# A helical minibinder against a Methanosarcinaceae metallophosphoesterase

The starting design was a 75-residue minibinder that set its first and third helices against a loop-rich surface of a metallophosphoesterase from Methanosarcinaceae. All structures and binding effects described here were computed, and none was measured.

Target sequence: MPDLRRFTELLDTAYELFNREEAVVYLNDPDVMFIGDIHGNLKALDLLLEFKESSGFETVVLLGDYVDRGRNSIAVLSTLFELKIVEPENIVLLRGNHESQEMNLRYGFYQELDLSDELLEAVNIVFEQLPVAAIVNKNIFCVHGGIPGTVAINEISKKDSFEYLWNDPSMKAGMSQSIRGIRPRCFGRDILSGFLQKNGLSLMIRGHSALKQGYKWWFGKDLLSLFSTPKYCGYHNKGAFATLRKDEIDIHTFGPSTYNEQYSLLSNLNELPEW

Starting binder sequence: MEPIKLDLDDDEKFKLIEGFHFDLVPLPLEKAEEAFRSFKELYGEEMARDFAEFEGDFLKEVNPKLYEIVRRILD

The predicted pose of the binder on its target:
């Protein structure tokens, strides 16, 4: 269990790093690992970081939703903030919709903080400084949820980011109402295509959605949705993550399997590449 | 009133149930009970049981009184 005092001290350093980052972080690296929602699943994070080390990926984009639902949000955040401190140019932590006080009050993180209003406020000051999006190799747009329309990249800000954190793709054309609530929206293929073309991009990678297989391609190959937490709540889903190497996007899946309720790289050989 | 039947795949069903859970959790316990009964009436028994399957372990941990209400309504 992480020390709350150590976690609190880590917040100040993390704040300084994120405060210096813009709303949109630009990366240029031929080898990148993309990780979706973690939701306090330290075991999944440990597996993903083992893959990072053994497969030689220095640059990692984490798409947000590090906390809530799972039981180890403090440990997940501490691990990710420590990694960011050690490798600040290689580790990108995007903001998800669960990096917000409203969600933390309701979905488990507040309870992990021992119901401390002071800690909840302190960590959410850090969350507000997380970048909203990343652009990889002038080509791939990374965001937790989605887009509010065919906007230009320079319209993206940390202070007005709600729809980037909350929106979902939909097969319905245009912008449409979301089942997530009144403020979230859905964006259709036409909206995404317009956004990508306007900004000279060819792919969006996002998280936000629990998926049975851990991943889903939308609109041909224009959008990749990733979810990196297997067995999310009562959903018997796989976790997935993606790698960019030699100009190819590869999808990697792990637990659960027909023969194993736990996940590991070795026990899920059919779902993960050998390394 | 007849329950609404939806032709949803597993991912769409989970998203609908998760969205309902988001609406449910902030409510006072009595309002949350009313909301769950309404959810069951609107979407039917199978969908209400799927809610308990998907969200029950989480509710048991963070809101055990609501979890017991959900379990009792289904039984």
């Amino acid at each position: 269990m992480p020390d709350l005092r150590r976690f609190t001290e880590l917040l100040d350093t993390a704040y300084e790093l994120f405060n210096r980052e813009e709303a949109v972080v630009y990366l240029n690296d031929p080898d990148v690992m993309f990780i979706g929602d973690i939701h306090g699943n330290l075991k999944a994070l440990d597996l993903l970081l083992e893959f990072k080390e053994s497969s030689g990926f220095e640059t990692v984009v984490l798409l947000g939703d590090y906390v809530d639902r799972g039981r180890n949000s403090i440990a997940v955040l501490s691990t990710l903030f420590e990694l960011k401190i050690v490798e600040p140019e290689n580790i990108v932590l995007l903001r998800g919709n669960h990096e917000s006080q409203e969600m933390n009050l309701r979905y488990g993180f507040y309870q992990e903080l021992d119901l401390s209003d002071e800690l909840l406020e302190a960590v959410n000051i850090v969350f507000e400084q997380l970048p909203v999006a990343a652009i990889v190799n002038k080509n791939i747009f990374c965001v937790h949820g989605g887009i509010p329309g065919t906007v230009a990249i320079n319209e993206i800000s940390k202070k007005d980011s709600f729809e980037y954190l909350w929106n979902d793709p939909s097969m319905k054309a245009g912008m449409s109402q979301s089942i997530r609530g009144i403020r979230p929206r859905c964006f259709g293929r036409d909206i995404l295509s317009g956004f990508l073309q306007k900004n000279g991009l060819s792919l969006m990678i996002r998280g936000h959605s629990a998926l049975k297989q851990g991943y889903k391609w939308w609109f041909g190959k224009d959008l990749l949705s990733l979810f990196s937490t297997p067995k999310y709540c009562g959903y018997h889903n796989k976790g997935a993550f993606a790698t960019l190497r030699k100009d190819e996007i590869d999808i990697h899946t792990f637990g659960p399997s027909t023969y194993n309720e736990q996940y590991s790289l070795l026990s899920n050989l059919n779902e993960l590449p050998e390394w | 009133m007849e329950p609404i039947k939806l032709d949803l795949d597993d991912d769409e069903k989970f998203k609908l149930i998760e969205g309902f859970h988001f609406d449910l959790v902030p409510l006072p316990l009595e309002k949350a009970e009313e909301a769950f009964r309404s959810f069951k009436e609107l979407y039917g028994e199978e969908m209400a049981r799927d809610f308990a399957e998907f969200e029950g372990d989480f509710l048991k941990e963070v809101n055990p009184k609501l979890y017991e209400i959900v379990r009792r309504i289904l039984d």

Helix 1 supplied most of the interface. At one end, binder D10, D11 and F14 gathered around target Y235. In the middle, binder K15 and E18 formed salt bridges with target D168 and R69, respectively, and farther along F22 lay against target M103, Y107 and W166. Helix 3 ran from target Y235 past R69 to R71.

## The two ends of helix 1

The first design changed H to E at position 21, where the histidine only grazed target R69 and Y107. The calculation strongly disfavored it and gave no reliable bound arrangement. Such light contacts did not explain so large a loss, but a nearby arginine was evidently not enough to make a carboxylate welcome.

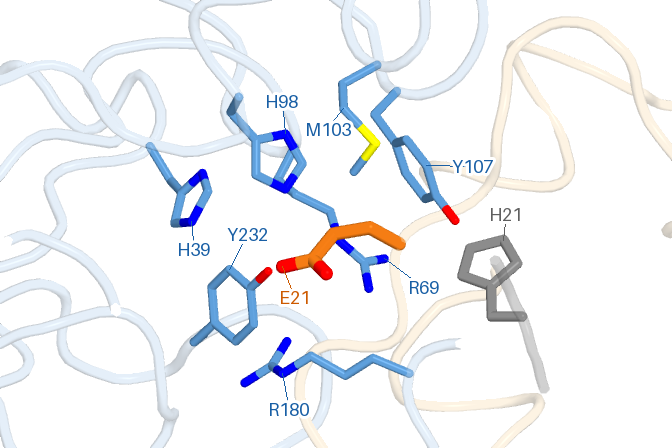
H to E at position 21, overlaid on the parent's pose, with the old side chain in gray, the new one in orange and target residues, including R69 and Y107, in blue. Only one of the repeated predictions is pictured each time, with dashes for its possible hydrogen bonds; some don't hold up in repeat predictions, and the text doesn't count them.

The next design combined D to F at position 11 with E to D at position 53. Binder D11 rested on target L211 and hydrogen-bonded to Y235 and the K212 backbone, while E53, on helix 3, just brushed target G234. Predicted affinity decreased sharply, and the binder could not be placed with confidence. A phenyl ring cannot replace aspartate's side-chain hydrogen bonds, so position 11 was the likelier cause, although neither substitution was tried alone.

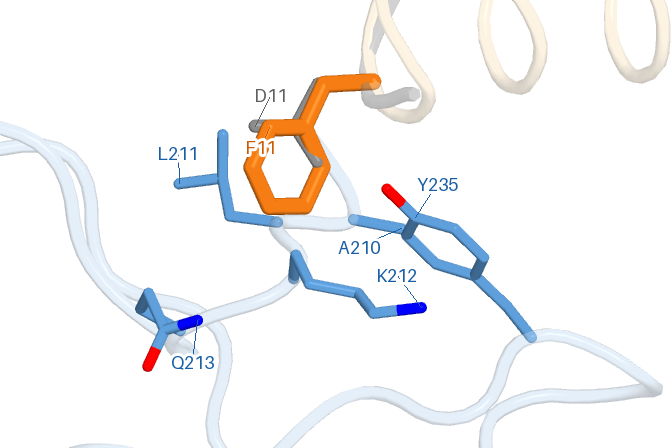
D to F at position 11, overlaid on the parent's pose near target L211, K212 and Y235.

## Around the target's R69–R71 and I179–R180 loops

On helix 3, E to R at position 61 replaced a glutamate that lay against target R71 and formed a salt bridge with it. The substitution was computed to be favorable, and this design became the parent. The arginine still touched R71, despite their like charges, and hydrogen-bonded to the backbone of target R69, while binder V25 lost contact with target R106. The backbone bond may have been worth more than the ion pair, since salt bridges often contribute little when water competes for them.

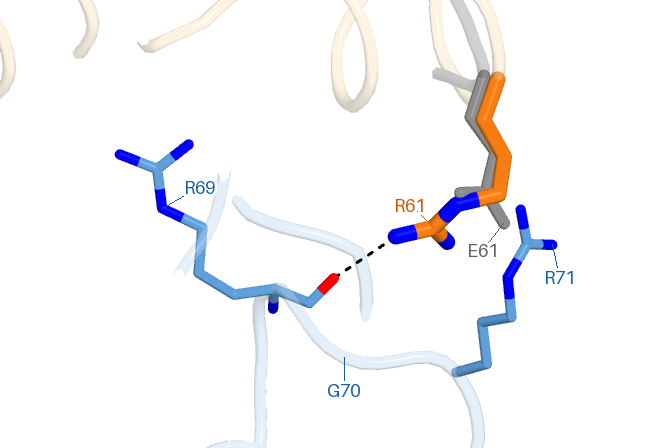
E to R at position 61, with target R69, G70 and R71.

Back on helix 1, E to F at position 12 altered a residue in only marginal contact with target I179. This was predicted to destabilize the complex severely, leaving no trustworthy pose. The old contact offered little explanation, and the parent was kept.

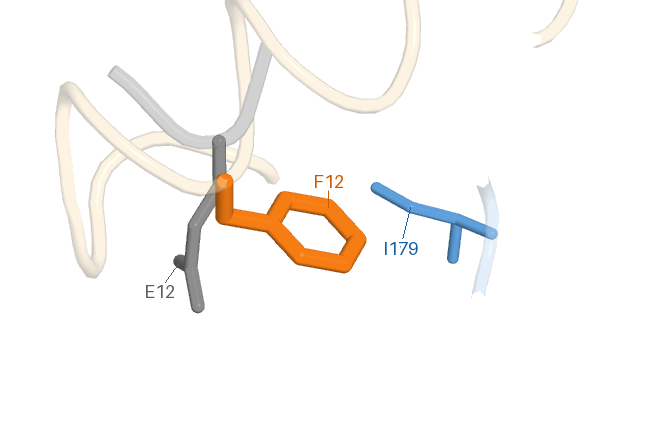
E to F at position 12, beside target I179.

F to Q at position 22 removed a ring that, in this parent, sat against target E102, M103 and R106, with backbone hydrogen bonds to R106 and Y107. Predicted affinity was essentially unchanged, and the substitution was not carried forward. The glutamine reached target W166 and hydrogen-bonded to the R180 backbone. Binder V25 regained target R106, but K15 lost its packing against target D168 and R180, and E18 lost its backbone bond to target Y107. These gains and losses probably offset one another.

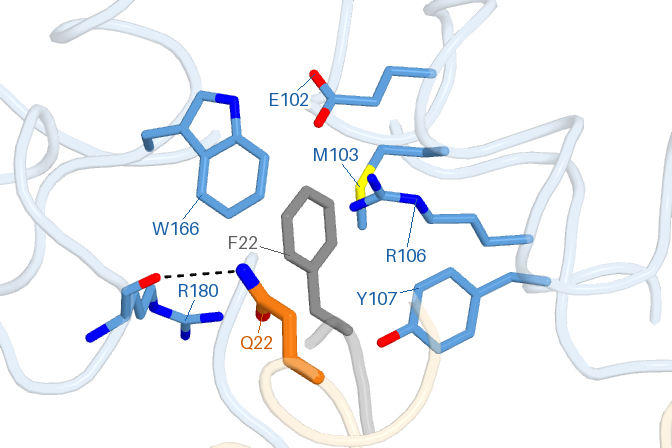
F to Q at position 22, among target M103, R106, Y107, W166 and R180.

## The loop bearing target Y235

Another design made the substitution F to S at position 54. The phenylalanine leaned on target Y235, and its backbone hydrogen-bonded to that of G234. The change was computed to be highly unfavorable. Serine scarcely reached target C233 and G234, and binder D10 lost its backbone bond to Y235, suggesting that the ring helped seat both helices against this loop.

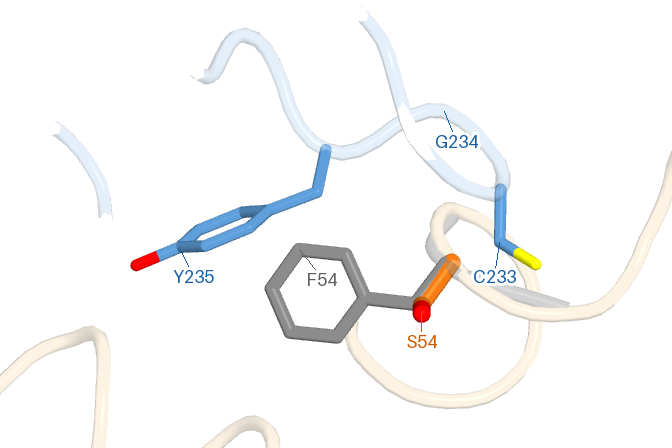
F to S at position 54, with target C233, G234 and Y235.

D to E at position 10 was then paired with R to D at position 61. Binder D10 lay against target Y235 and made a backbone hydrogen bond to it, while R61 engaged target R71 and the R69 backbone. The pair was heavily disfavored by the calculation, with no dependable model of the complex. An aspartate side chain could not donate the arginine's hydrogen bond, but the longer acid at position 10 may also have contributed.

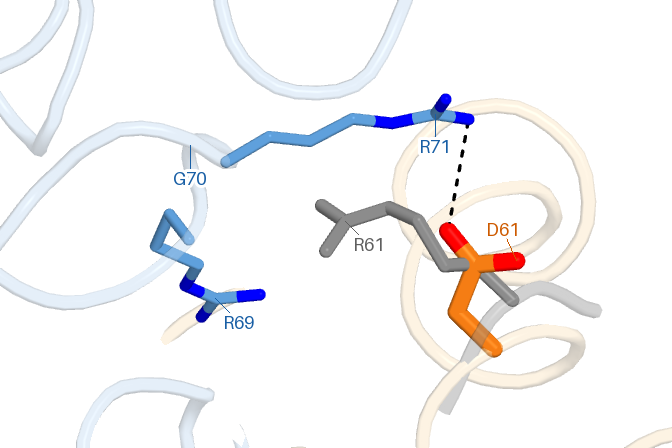
R to D at position 61, with target R69, G70 and R71.

D to W at position 10 changed the same aspartate beside target Y235, this time alone. Predicted affinity decreased greatly, and the binder's placement became uncertain. Both replacements tried here were larger than aspartate, so the site may prefer a short side chain, though only tryptophan was tested in isolation.

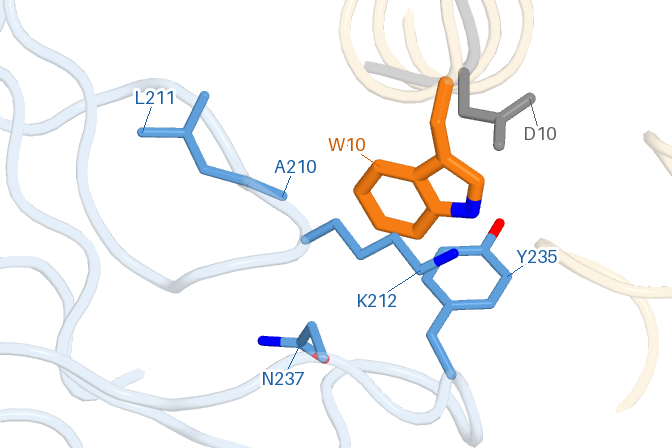
D to W at position 10, near target L211, K212 and Y235.

## The central surface, from target Y107 to Y232

F to T at position 58 put a small polar residue in place of a ring that contacted target R69, Y107 and G108. It was predicted to stabilize the complex substantially, and the design became the new parent. Threonine stayed against R69 and Y107 and added a hydrogen bond to R69.

Helix 1 adjusted as well. Binder E18 gained a salt bridge with target R180, H21 bonded to the backbone of target R106, and F14 reached target C233. Meanwhile, binder D10 and D11 lost their backbone bonds to target Y235, and D11 its bond to K212. The hydroxyl likely suited the arginine, and the smaller side chain may have let the middle of helix 1 settle more closely.

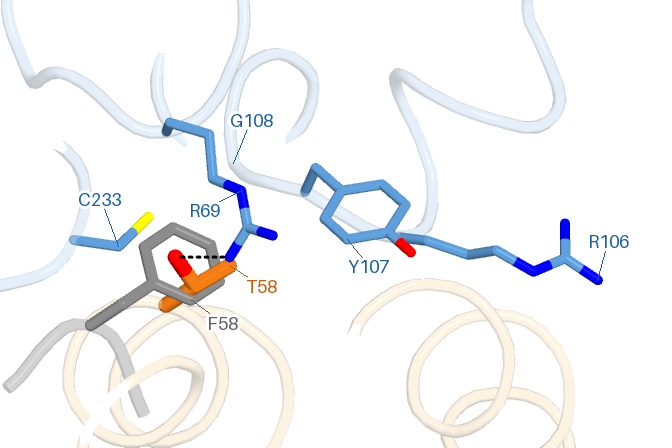
F to T at position 58, with target R69, Y107 and G108.

The following design carried F to V at position 14 and L to F at position 16. Binder F14 nestled among target A210, Y232, C233 and Y235, and L16 rested on target I179. Predicted affinity increased, and both substitutions passed into the parent.

V14 retained only Y235, and F16 hardly met I179. Binder L8 also lost target I179, and T58 lost its packing against target R69. However, binder D11 recovered its bonds to target K212 and Y235, and F22 gained target W166. The benefit may therefore have come from better seating of helix 1, though it could not be assigned to either substitution.

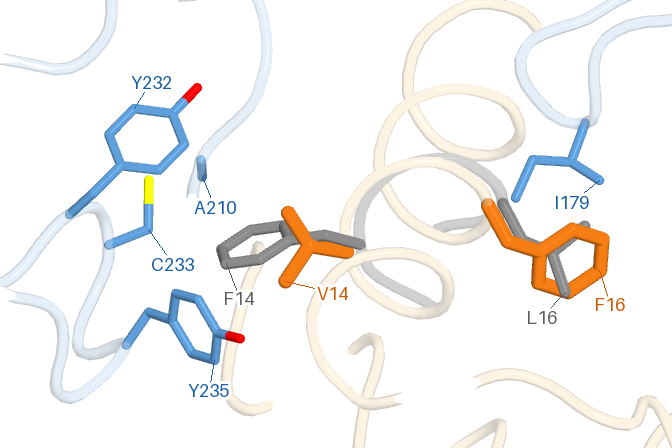
F to V at position 14 and L to F at position 16, with target I179, A210, Y232, C233 and Y235.

## The charged center and its flanks

Y replaced K in the next design, a K to Y substitution at position 15. The lysine lay against target D168, I179 and the like-charged R180, forming a salt bridge with D168 and a hydrogen bond with S209. The calculation strongly disfavored the change and found no convincing pose. A bulky, neutral ring presumably could neither pair with D168 nor fit where the flexible lysine had.

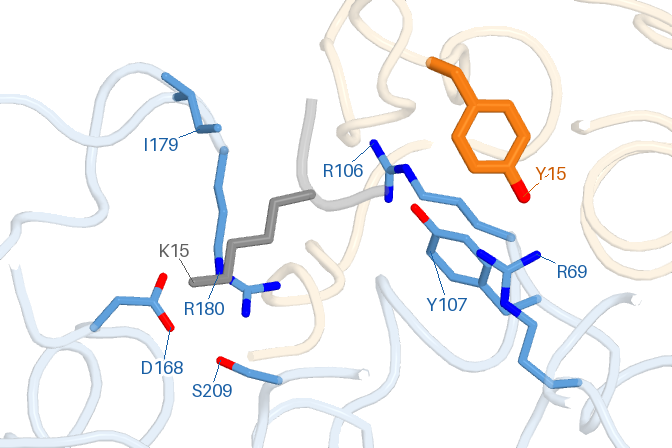
K to Y at position 15, overlaid on the parent's pose near target D168, I179, R180 and S209.

F to Y at position 54 added a hydroxyl to a ring that now sat against target Y232 and C233. The effect was computed to be about neutral, so the parent kept phenylalanine. Tyrosine contacted target G234 and Y235 instead, while binder E18 gained packing against target Y232, and T58 against target R69. Either aromatic ring seemed able to cover this loop.

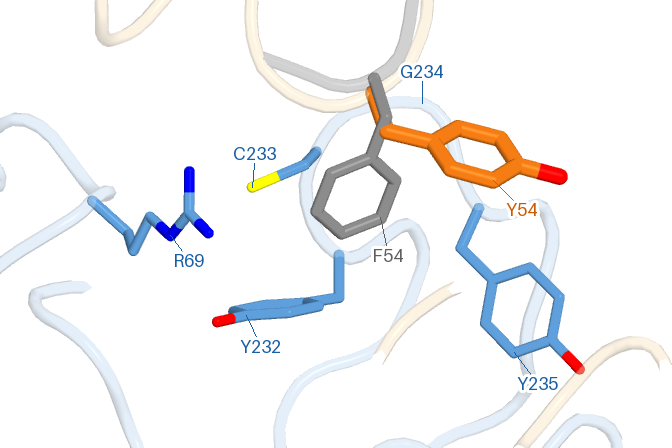
F to Y at position 54, with target Y232, C233, G234 and Y235.

E to D at position 18 came together with V to L at position 25. Binder E18 bridged target R69 and R180, hydrogen-bonded to Y232 and made a backbone bond to Y107, while V25 touched target R106. Predicted affinity fell steeply. L25 still met R106, and D18 kept R69 and Y107 but lost R180 and Y232. Binder H21 also lost its bond to target R106, and F22 its contact with target W166. Aspartate was probably too short to span the arginines, although a contribution from the leucine could not be excluded.

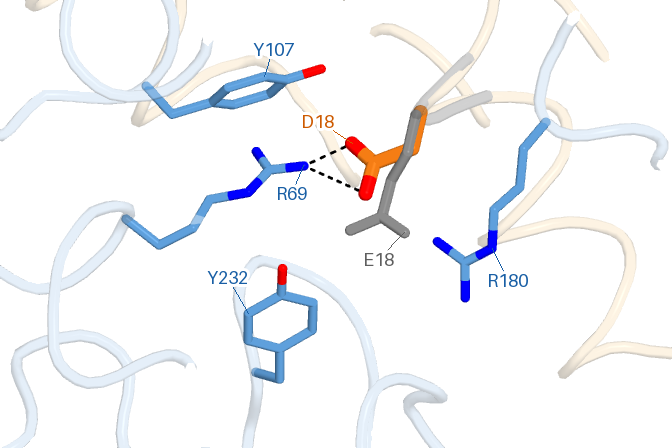
E to D at position 18, among target R69, Y107, R180 and Y232.

K to S at position 15 and V to D at position 25 together replaced the lysine paired with target D168 and the valine beside target R106. The combination was computed to be very unfavorable, and no well-defined complex emerged. As with tyrosine at position 15, loss of the salt bridge was a plausible cause, but the effect of the new aspartate could not be separated from it.

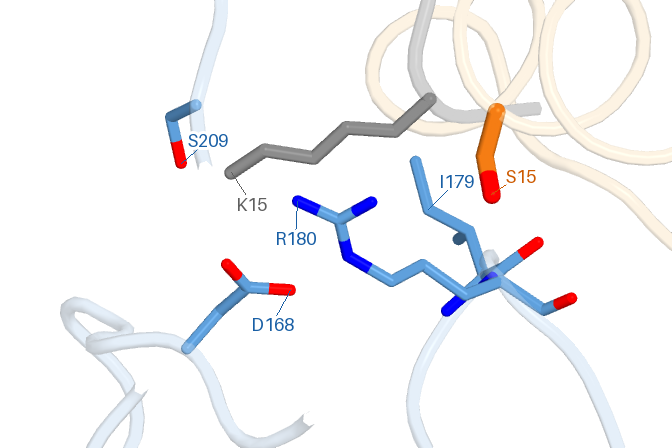
K to S at position 15, overlaid on the parent's pose near target D168, I179, R180 and S209.

F to N at position 54 exchanged the ring lying on target Y232 and C233 for a small amide. This was predicted to destabilize the complex greatly, and the binder had no reliable placement. With serine also disfavored and tyrosine tolerated, the position appeared to need a broad aromatic surface.

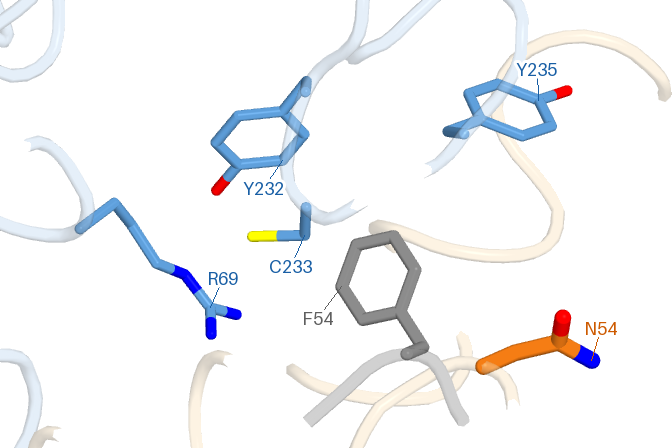
F to N at position 54, overlaid on the parent's pose near target Y232, C233 and Y235.

## The interface as a whole

The best-ranked design carried E to R at position 61, F to T at position 58, F to V at position 14 and L to F at position 16. The calculation favored it by a wide margin over the start and modelled its interface with confidence.

Final binder sequence: MEPIKLDLDDDEKVKFIEGFHFDLVPLPLEKAEEAFRSFKELYGEEMARDFAEFEGDTLKRVNPKLYEIVRRILD

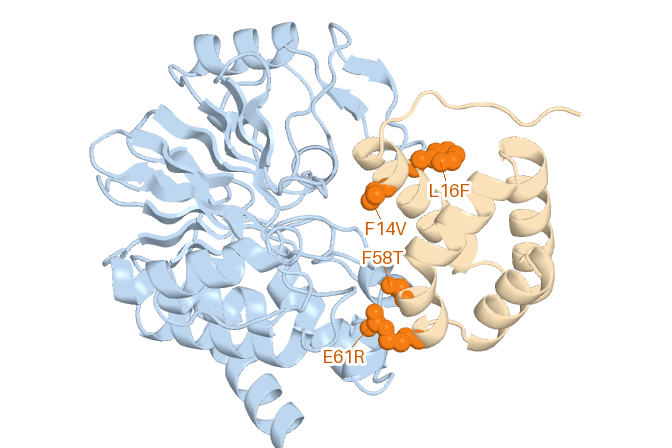
The final complex, with the target in pale blue, the binder in pale orange and the side chains that differ from the start as orange spheres.

The predictions favored a binder whose first helix offered long, charged side chains at the center: lysine at position 15 for target D168 and S209, and glutamate at 18 for target R69, R180 and Y232. Around these, they favored keeping aspartates at 10 and 11 near target K212 and Y235, and histidine at 21 beside target R106 and Y107. Position 22 accepted phenylalanine or glutamine, and valine at 14 was favored in combination with phenylalanine at 16.

On helix 3, the predictions favored an aromatic ring at 54 against the target's Y232–Y235 loop, a small hydrogen-bonding threonine at 58 beside target R69, and an arginine at 61 able to reach the R69 backbone. They argued against bulky aromatics at 10, 12 and 15, an acid at 21, and small polar residues at 54. On the weaker evidence of paired substitutions, they also discouraged a ring at 11 and a shorter acid at 18.